# Fitting an antibody to an arginine-rich face of RepA

How does an antibody grip a surface crowded with positive charge? This largely helical site on the Escherichia coli replication protein RepA is rich in arginine, with a few acidic and hydrophobic residues in between. Charged groups are comfortable in water, so a binder must offer something in return for covering them.

RepA sequence: MDMRVLRLIKRSPMALDIYCWATYRVSYLKRGTIIPWLGLMEQMGSNYSDVRDFRRRFNDGLEKVQRAWPGLDATPTDKGLLIKPGAPQVPRRKKYRTEGY

Starting antibody Fv: VH: EVQLQESGPSLVKPSQTLSLTCSVTGDSVTKRRWSWIRKFPGNKLEYMGYIDPSGDTYYHPSLKSRISITRDTSKNQHYLQLSSVTTEDTATYYCANYLRGYWGEGTLVTVSA VL: DIVLTQSPATLSVTPGDSVSLSCRASQSVLEDLHWYQQKSHESPRLLIKYADELESGIPSRFSGSGSGTDFTLSINSVETEDFGMYFCQQSNSDPYTFGGGTKLEIK

Modelled complex:
Amino acid sequence: MDMRVLRLIKRSPMALDIYCWATYRVSYLKRGTIIPWLGLMEQMGSNYSDVRDFRRRFNDGLEKVQRAWPGLDATPTDKGLLIKPGAPQVPRRKKYRTEGY
Amino acid sequence: EVQLQESGPSLVKPSQTLSLTCSVTGDSVTKRRWSWIRKFPGNKLEYMGYIDPSGDTYYHPSLKSRISITRDTSKNQHYLQLSSVTTEDTATYYCANYLRGYWGEGTLVTVSA
Amino acid sequence: DIVLTQSPATLSVTPGDSVSLSCRASQSVLEDLHWYQQKSHESPRLLIKYADELESGIPSRFSGSGSGTDFTLSINSVETEDFGMYFCQQSNSDPYTFGGGTKLEIK
């Protein structure tokens, strides 16, 4: 994982929440499933009052997470988040982009 | 290879509805945030709105009463409708995917009597 | 709406010069600030996303820096193909907004 990308995740509360949640959720996933948006909002402890605002911010955060974790097979849909067992990967530093930050 | 192409009329009369189509190849209209952006004479850019993978839309508040962004999964297209146009809506209209670097070529729409 | 103020409005340079373009936001946009180039009769081209991430296929002479309210696009050794308009754009808050642009022109 590029340290600049990891820094972007840490500075984005939603991206950090997605990363932590997905790391846990993917570890037990045996087949693709759709997690309804309201359920995902509750699981992540979101303070959003409007699920539409949550979905919008989630989409932004997921884009940031998937840059650091390309193997995360998660796709927003109208019914919820489609998450699949991808390659069993945990995000890691890319060996050619190590920098001291 | 992702390609986007705008299509629609180049001349629209005041009070009519401007309707544009963005045809997408090489990616899915349901998998990305797809945006409409316009450039006015004088090089001013406006982010008009977008449609998310979930189907939610967001519109610039100044356009909220007049704008609609929709999509058709079977045709892999998304659409812009802007109602009650005036000469101030004369601009080059672009479709783009959010932060993935792909833009259509743009289409100039002139609103004139 | 978050206002993005770009300066200077026009920057006249000779190829080979190094330049910096400024974008200031009316309130913090964190790192959610992106840079685009637009040449005459072309579509905008994404250069930098998230303040400092160079987009794939963009020459390494382009770089970005900043966070919060003050951002800079730098071009090291301007080439003739670099002349055109440069826009910053924020995606921290809806509506997304663009700066007014900086025109980079040959001296």

Every verdict on binding here comes from scoring the interface of a predicted structure, with nothing measured. Numbering runs sequentially along each chain. Antibody residues are marked heavy-chain or light-chain, and the rest belong to RepA. Each round mutates the baseline, the best design so far.

## Round 1: heavy-chain L99A

Q: What happens when heavy-chain L99A trims a leucine in CDR-H3?

A: Predicted affinity falls, and the baseline stays. The leucine has no consistent RepA contact, and the mutant cannot be placed reliably, so contacts do not explain the loss.

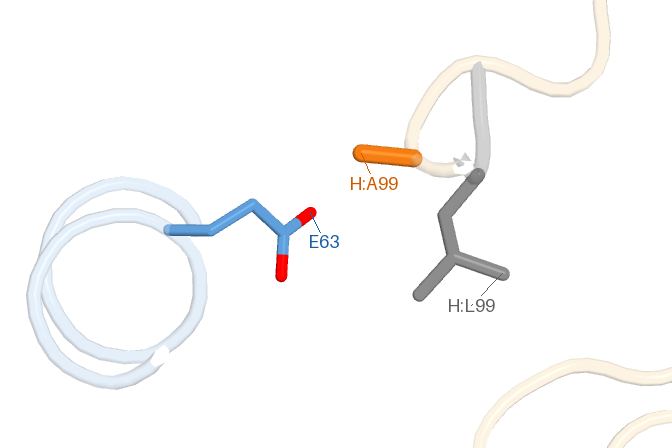
Heavy-chain L99A is overlaid on the earlier pose near RepA E63, with the old side chain gray, the new one orange and the target blue. Only one of the repeated predictions is pictured each time, with dashes for its possible hydrogen bonds; the discussion ignores those that don't recur across predictions.

## Round 2: heavy-chain Y98R

Q: How does heavy-chain Y98R, a positive charge next door, fare?

A: It ranks lower and is dropped. The tyrosine has no steady partner, and the mutant's pose is too uncertain to reveal a cause.

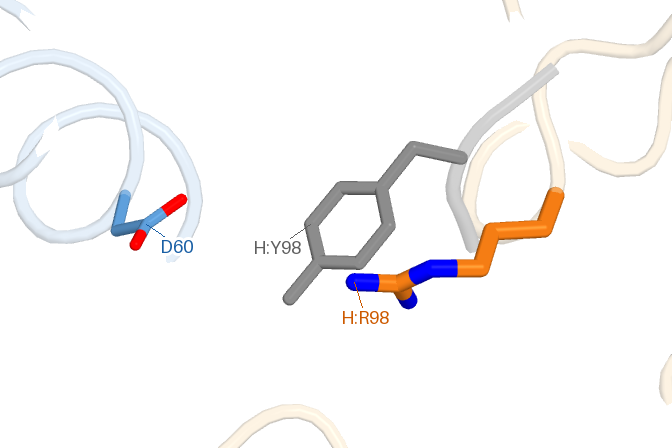
Heavy-chain Y98R is shown with RepA D60.

## Round 3: heavy-chain D52N, light-chain N92D

Q: What if heavy-chain D52N removes an acid from CDR-H2 while light-chain N92D adds one to CDR-L3?

A: The pair is predicted to bind far worse and is discarded. In the baseline, heavy-chain D52 rests against N59 and hydrogen-bonds to it, while light-chain N92 makes a backbone hydrogen bond with R57. With no dependable mutant pose, either change could be responsible.

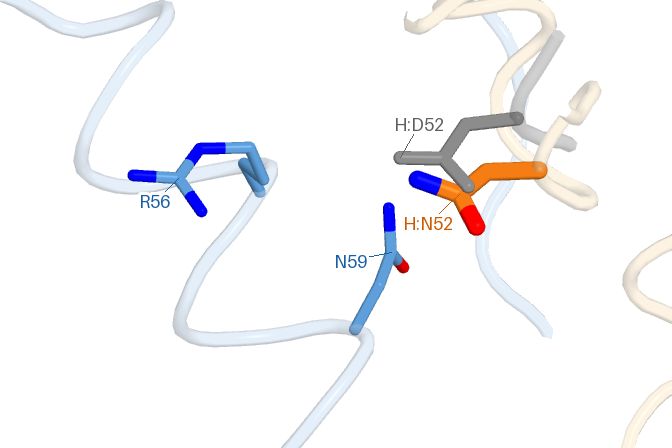
Heavy-chain D52N appears beside RepA R56 and N59.

## Round 4: light-chain Y50W and D94N

Q: Light-chain Y50W enlarges a CDR-L2 ring, and light-chain D94N neutralizes a CDR-L3 acid. What follows?

A: The combination is predicted to be deleterious and is set aside. The tyrosine lies against L8, K64 and R67, and the aspartate forms a salt bridge with R56. Crowding or lost charge pairing could matter, but the new contacts are unresolved.

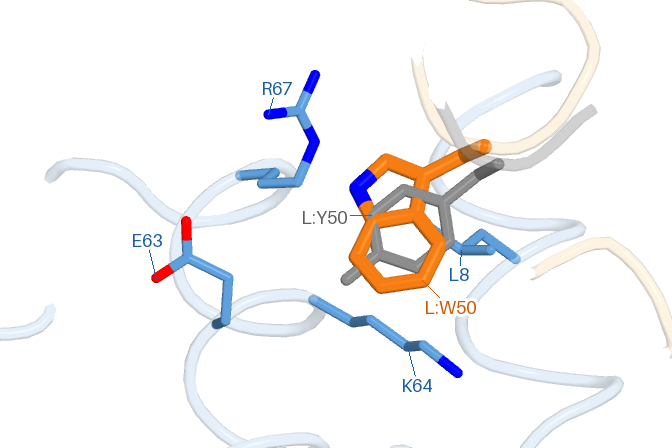
Light-chain Y50W is drawn among RepA L8, E63, K64 and R67.

## Round 5: heavy-chain L99A, light-chain E53F

Q: How does heavy-chain L99A do alongside light-chain E53F in CDR-L2?

A: Predicted affinity rises, and both mutations enter the baseline. Light-chain F53 gives up the glutamate's salt bridge with R67 to cover R4, V5 and L8. Heavy-chain A99 now touches E63 and makes a backbone hydrogen bond with R67. Elsewhere, heavy-chain Y58 gains a hydrogen bond to the R52 backbone.

Since the alanine alone ranks lower, the phenylalanine appears to make the difference, plausibly by burying a hydrophobic patch, though the two may cooperate.

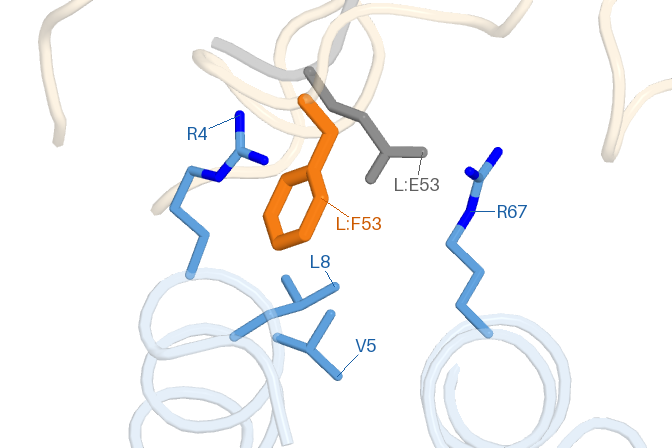
Light-chain E53F is shown with RepA R4, V5, L8 and R67.

## Round 6: heavy-chain R33P and T57A

Q: What comes of heavy-chain R33P in CDR-H1 with heavy-chain T57A in CDR-H2?

A: The variant ranks far lower and is dropped. The arginine pairs with D60, and the threonine makes a backbone hydrogen bond with R52. Proline removes the charge and may distort the loop, but no reliable pose emerges and neither mutation is tested alone.

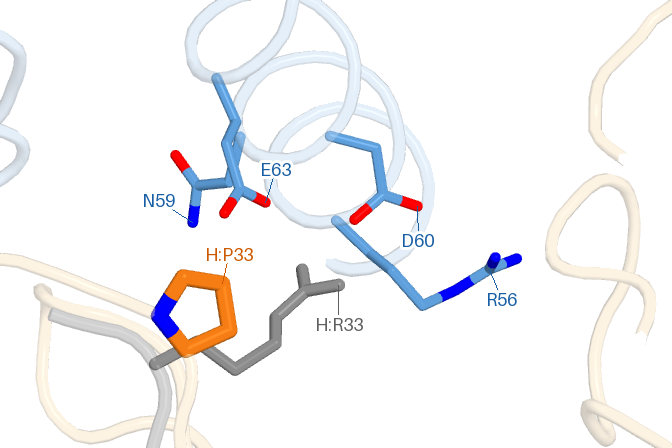
Heavy-chain R33P appears with RepA R56, N59, D60 and E63.

## Round 7: heavy-chain D52N, light-chain Y96V

Q: And if heavy-chain D52N comes with light-chain Y96V in CDR-L3?

A: Predicted affinity falls sharply, so the baseline stands. The original aspartate and tyrosine hydrogen-bond to N59 and D60 respectively, and the mutant's placement is uncertain. Two large losses now share heavy-chain D52N, which casts suspicion on it without isolating it.

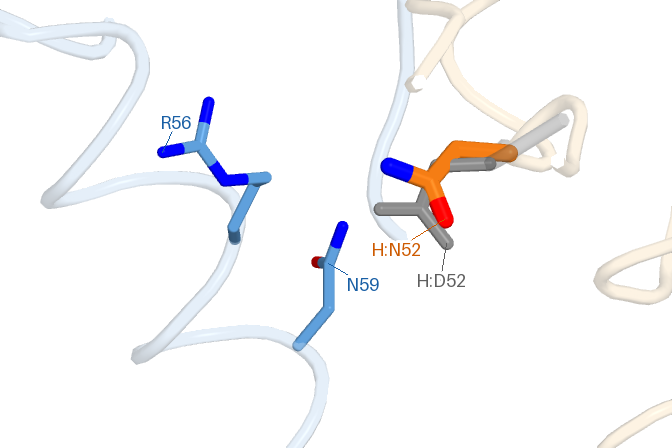
Heavy-chain D52N is drawn near RepA R56 and N59.

## Round 8: heavy-chain Y98R, light-chain K49Y

Q: What does heavy-chain Y98R do together with the framework mutation light-chain K49Y?

A: This pair is predicted to bind better and becomes the baseline. Where the tyrosine only grazes D60 and E63, heavy-chain R98 forms a salt bridge with E63. Light-chain Y49 keeps the lysine's contact with R67 without its like charge. The gain comes despite losses that include the heavy-chain D52 hydrogen bond to N59 and the light-chain E31 salt bridge with R11.

Relief of repulsion plausibly helps. The arginine ranks lower alone in the starting design, so its value seems to depend on its surroundings.

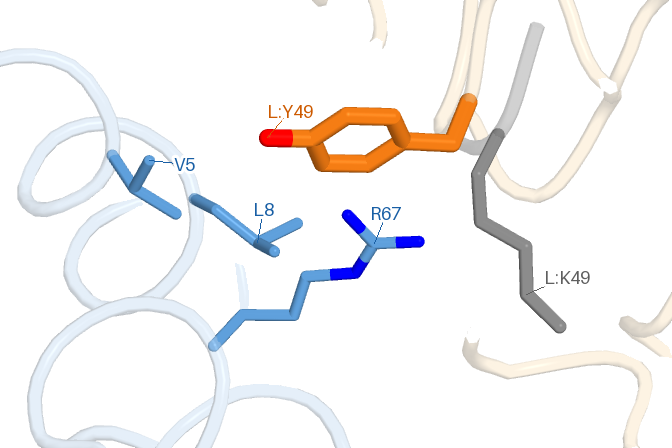
Light-chain K49Y is shown with RepA V5, L8 and R67.

## Round 9: heavy-chain S54G

Q: What is the effect of removing a CDR-H2 side chain with heavy-chain S54G?

A: It is predicted to be neutral and is not kept. Serine and glycine both merely brush R55, P76, T77 and D78, so there seems little to lose.

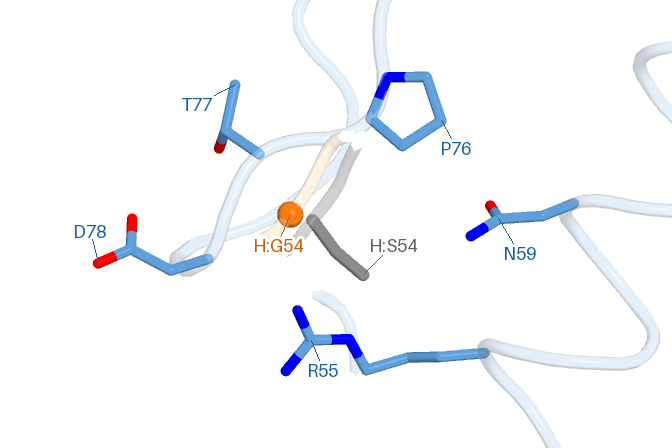
Heavy-chain S54G appears with RepA R55, N59, P76, T77 and D78.

## Round 10: heavy-chain R100N

Q: Where does heavy-chain R100N rank, with one less charge in CDR-H3?

A: About level with the baseline, which stays. Either residue makes only glancing contact with R67, suggesting that this charge matters little.

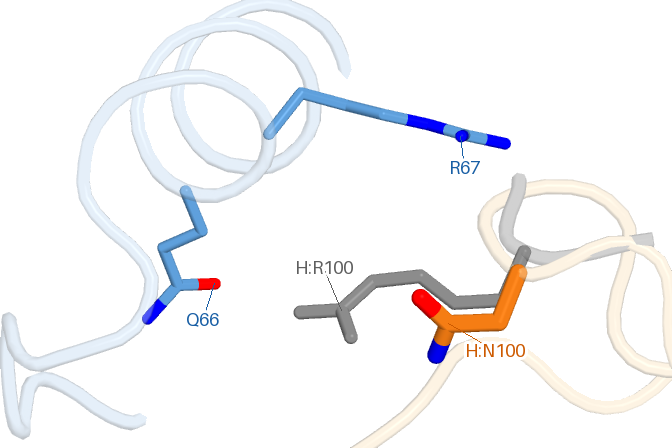
Heavy-chain R100N is drawn beside RepA Q66 and R67.

## Round 11: heavy-chain A99L, light-chain E31D

Q: Suppose heavy-chain A99L restores the leucine while light-chain E31D shortens a CDR-L1 acid. What then?

A: The design ranks lower and is discarded. Leucine retains the alanine's contacts with E63 and R67, and aspartate adds a salt bridge with R11. Heavy-chain K31 loses touch with T75, but the contacts offer no clear explanation.

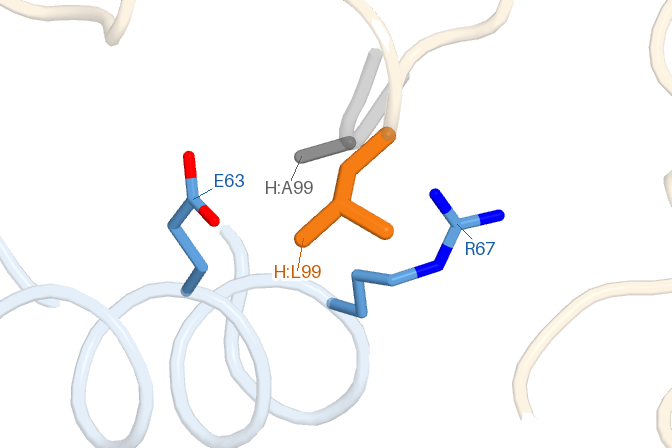
Heavy-chain A99L is shown with RepA E63 and R67.

## Round 12: heavy-chain S54N

Q: How does an amide in CDR-H2, through heavy-chain S54N, compare?

A: It is predicted to be beneficial and joins the baseline. Where serine hardly reaches RepA, asparagine nestles against W37, P76 and T77 and hydrogen-bonds to N59. Heavy-chain D52 also regains its hydrogen bond to N59. The longer polar side chain probably fills a gap that serine and glycine leave open.

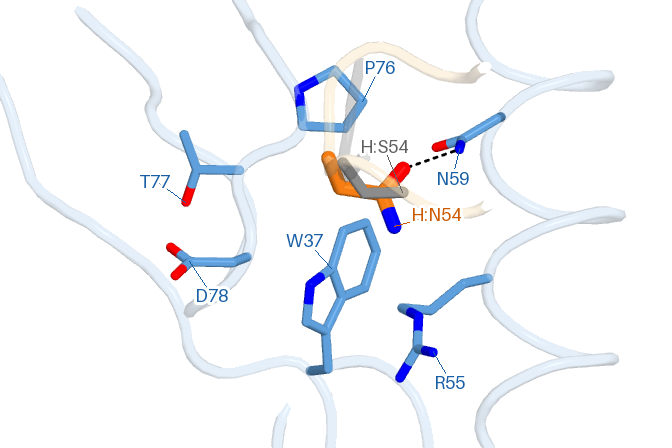
Heavy-chain S54N appears among RepA W37, R55, N59, P76, T77 and D78.

## Round 13: heavy-chain Y50D and N54S

Q: What results from combining heavy-chain Y50D and N54S in CDR-H2?

A: Predicted affinity holds about steady, and neither is adopted. The aspartate forms a salt bridge with R56, which the tyrosine only skims. The serine keeps T77 and hydrogen-bonds to R55, but loses W37, P76 and N59. The new charge pair may offset those losses.

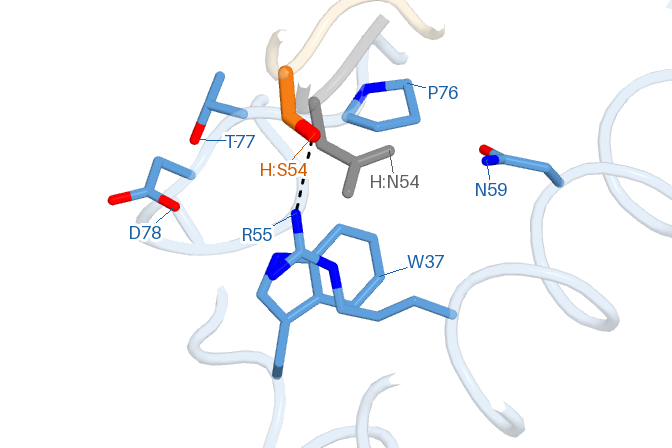
Heavy-chain N54S is drawn with RepA W37, R55, N59, P76, T77 and D78.

## Round 14: light-chain E31D

Q: What does light-chain E31D do alone?

A: It ranks about the same, leaving the baseline unchanged. In this background both acids touch R11 and form a salt bridge with it, so either length appears to serve. This points toward the leucine as the liability in round 11, although that baseline differs.

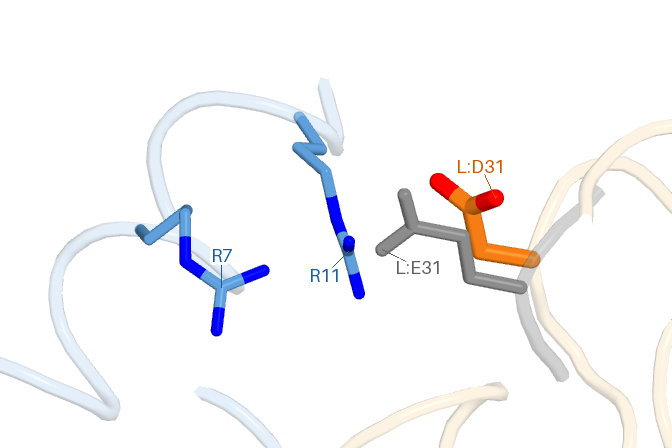
Light-chain E31D is shown beside RepA R7 and R11.

## Round 15: light-chain E31Q

Q: What if light-chain E31Q removes that charge altogether?

A: The mutation is predicted to be neutral and is not retained. Glutamine still leans on R11, with a hydrogen bond replacing the salt bridge. A polar partner seems sufficient here.

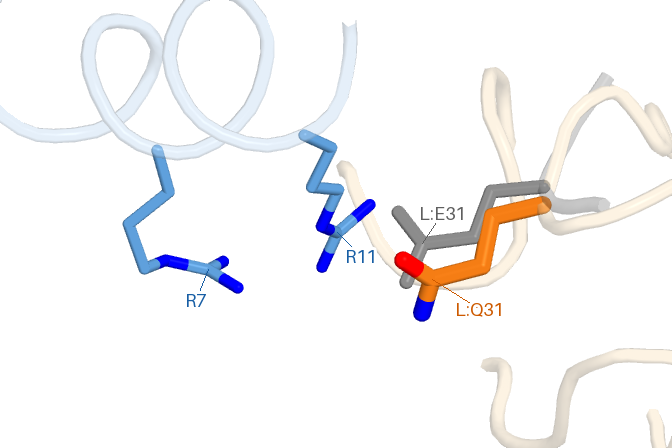
Light-chain E31Q appears near RepA R7 and R11.

## Round 16: heavy-chain N54S, light-chain E31D

Q: How do heavy-chain N54S and light-chain E31D fare together?

A: The variant is predicted to bind worse and is dropped. The aspartate preserves the R11 salt bridge, but serine keeps only T77 of the asparagine's partners. Because light-chain E31D alone is neutral on this baseline, the loss most likely comes from removing the asparagine.

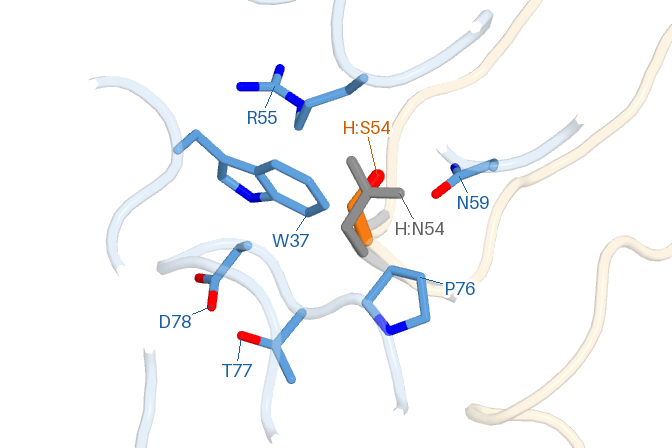
Heavy-chain N54S is shown among RepA W37, R55, N59, P76, T77 and D78.

## Round 17: light-chain Y49W

Q: What does a larger framework ring, light-chain Y49W, bring?

A: Predicted affinity is essentially unchanged, and tyrosine stays. Tryptophan keeps R67 and also reaches V5 and L8, while light-chain F53 loses V5. The two rings may simply be trading the same surface.

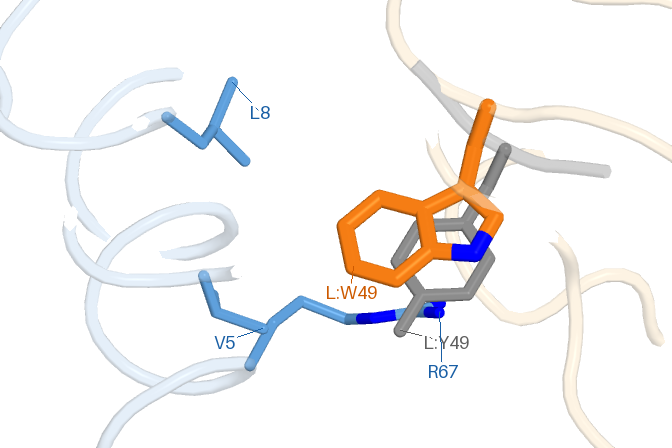
Light-chain Y49W is drawn with RepA V5, L8 and R67.

## Round 18: light-chain N92S and Y96W

Q: How does CDR-L3 respond to light-chain N92S and Y96W?

A: The pair ranks about level and is not carried forward. Serine loses the backbone hydrogen bond with R57, and tryptophan finds no steady partner where tyrosine grazes R56 and D60. Those contacts appear dispensable in this background.

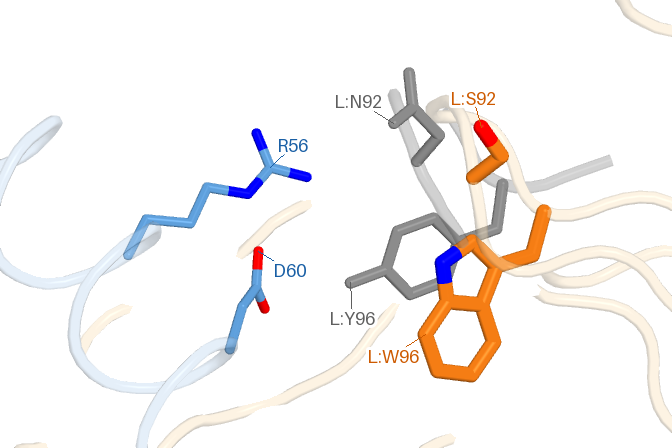
Light-chain N92S and Y96W appear with RepA R56 and D60.

## The resulting design

The best design is the round 12 baseline, carrying heavy-chain S54N, Y98R and L99A with light-chain K49Y and E53F. It ranks far higher than the start, and its interface is predicted with confidence.

Final sequence: VH: EVQLQESGPSLVKPSQTLSLTCSVTGDSVTKRRWSWIRKFPGNKLEYMGYIDPNGDTYYHPSLKSRISITRDTSKNQHYLQLSSVTTEDTATYYCANRARGYWGEGTLVTVSA VL: DIVLTQSPATLSVTPGDSVSLSCRASQSVLEDLHWYQQKSHESPRLLIYYADFLESGIPSRFSGSGSGTDFTLSINSVETEDFGMYFCQQSNSDPYTFGGGTKLEIK

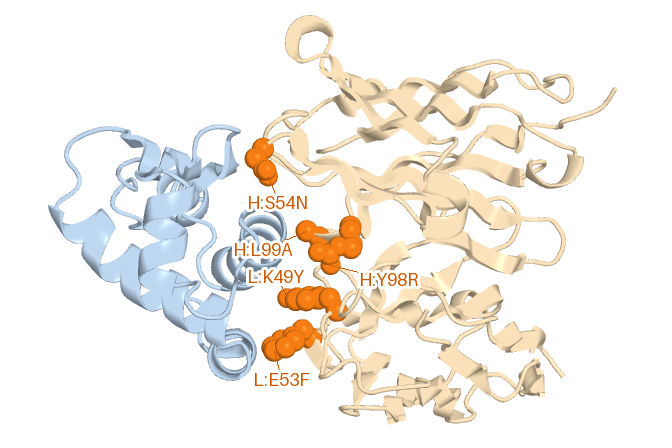
The final complex shows RepA in pale blue and the antibody in pale orange, with side chains that differ from the start as orange spheres.

## What RepA asks of a binder

The predictions favor charges matched locally. Acids at heavy-chain 56 and light-chain 32, 52, 55 and 94 meet RepA R55, K64, R7, R67 and R56 respectively, while heavy-chain R33 and R98 answer RepA D60 and E63. Most of these pairs are modelled without being tested singly, and not every salt bridge is needed: an amide serves as well as an acid at light-chain 31.

Around RepA V5, L8 and R67, the predictions favor aromatic residues at light-chain 49, 50 and 53, even at the cost of a salt bridge, with a small alanine at heavy-chain 99. The clearest single gain is asparagine at heavy-chain 54, which reaches RepA W37, P76 and T77 and joins heavy-chain D52 in holding RepA N59.

They argue against lysine at light-chain 49, facing RepA R67, and against shortening heavy-chain N54 without compensation. Heavy-chain D52N, heavy-chain R33P with T57A, and light-chain Y50W with D94N are also best avoided, although the evidence on these and on the lysine comes only from paired mutations.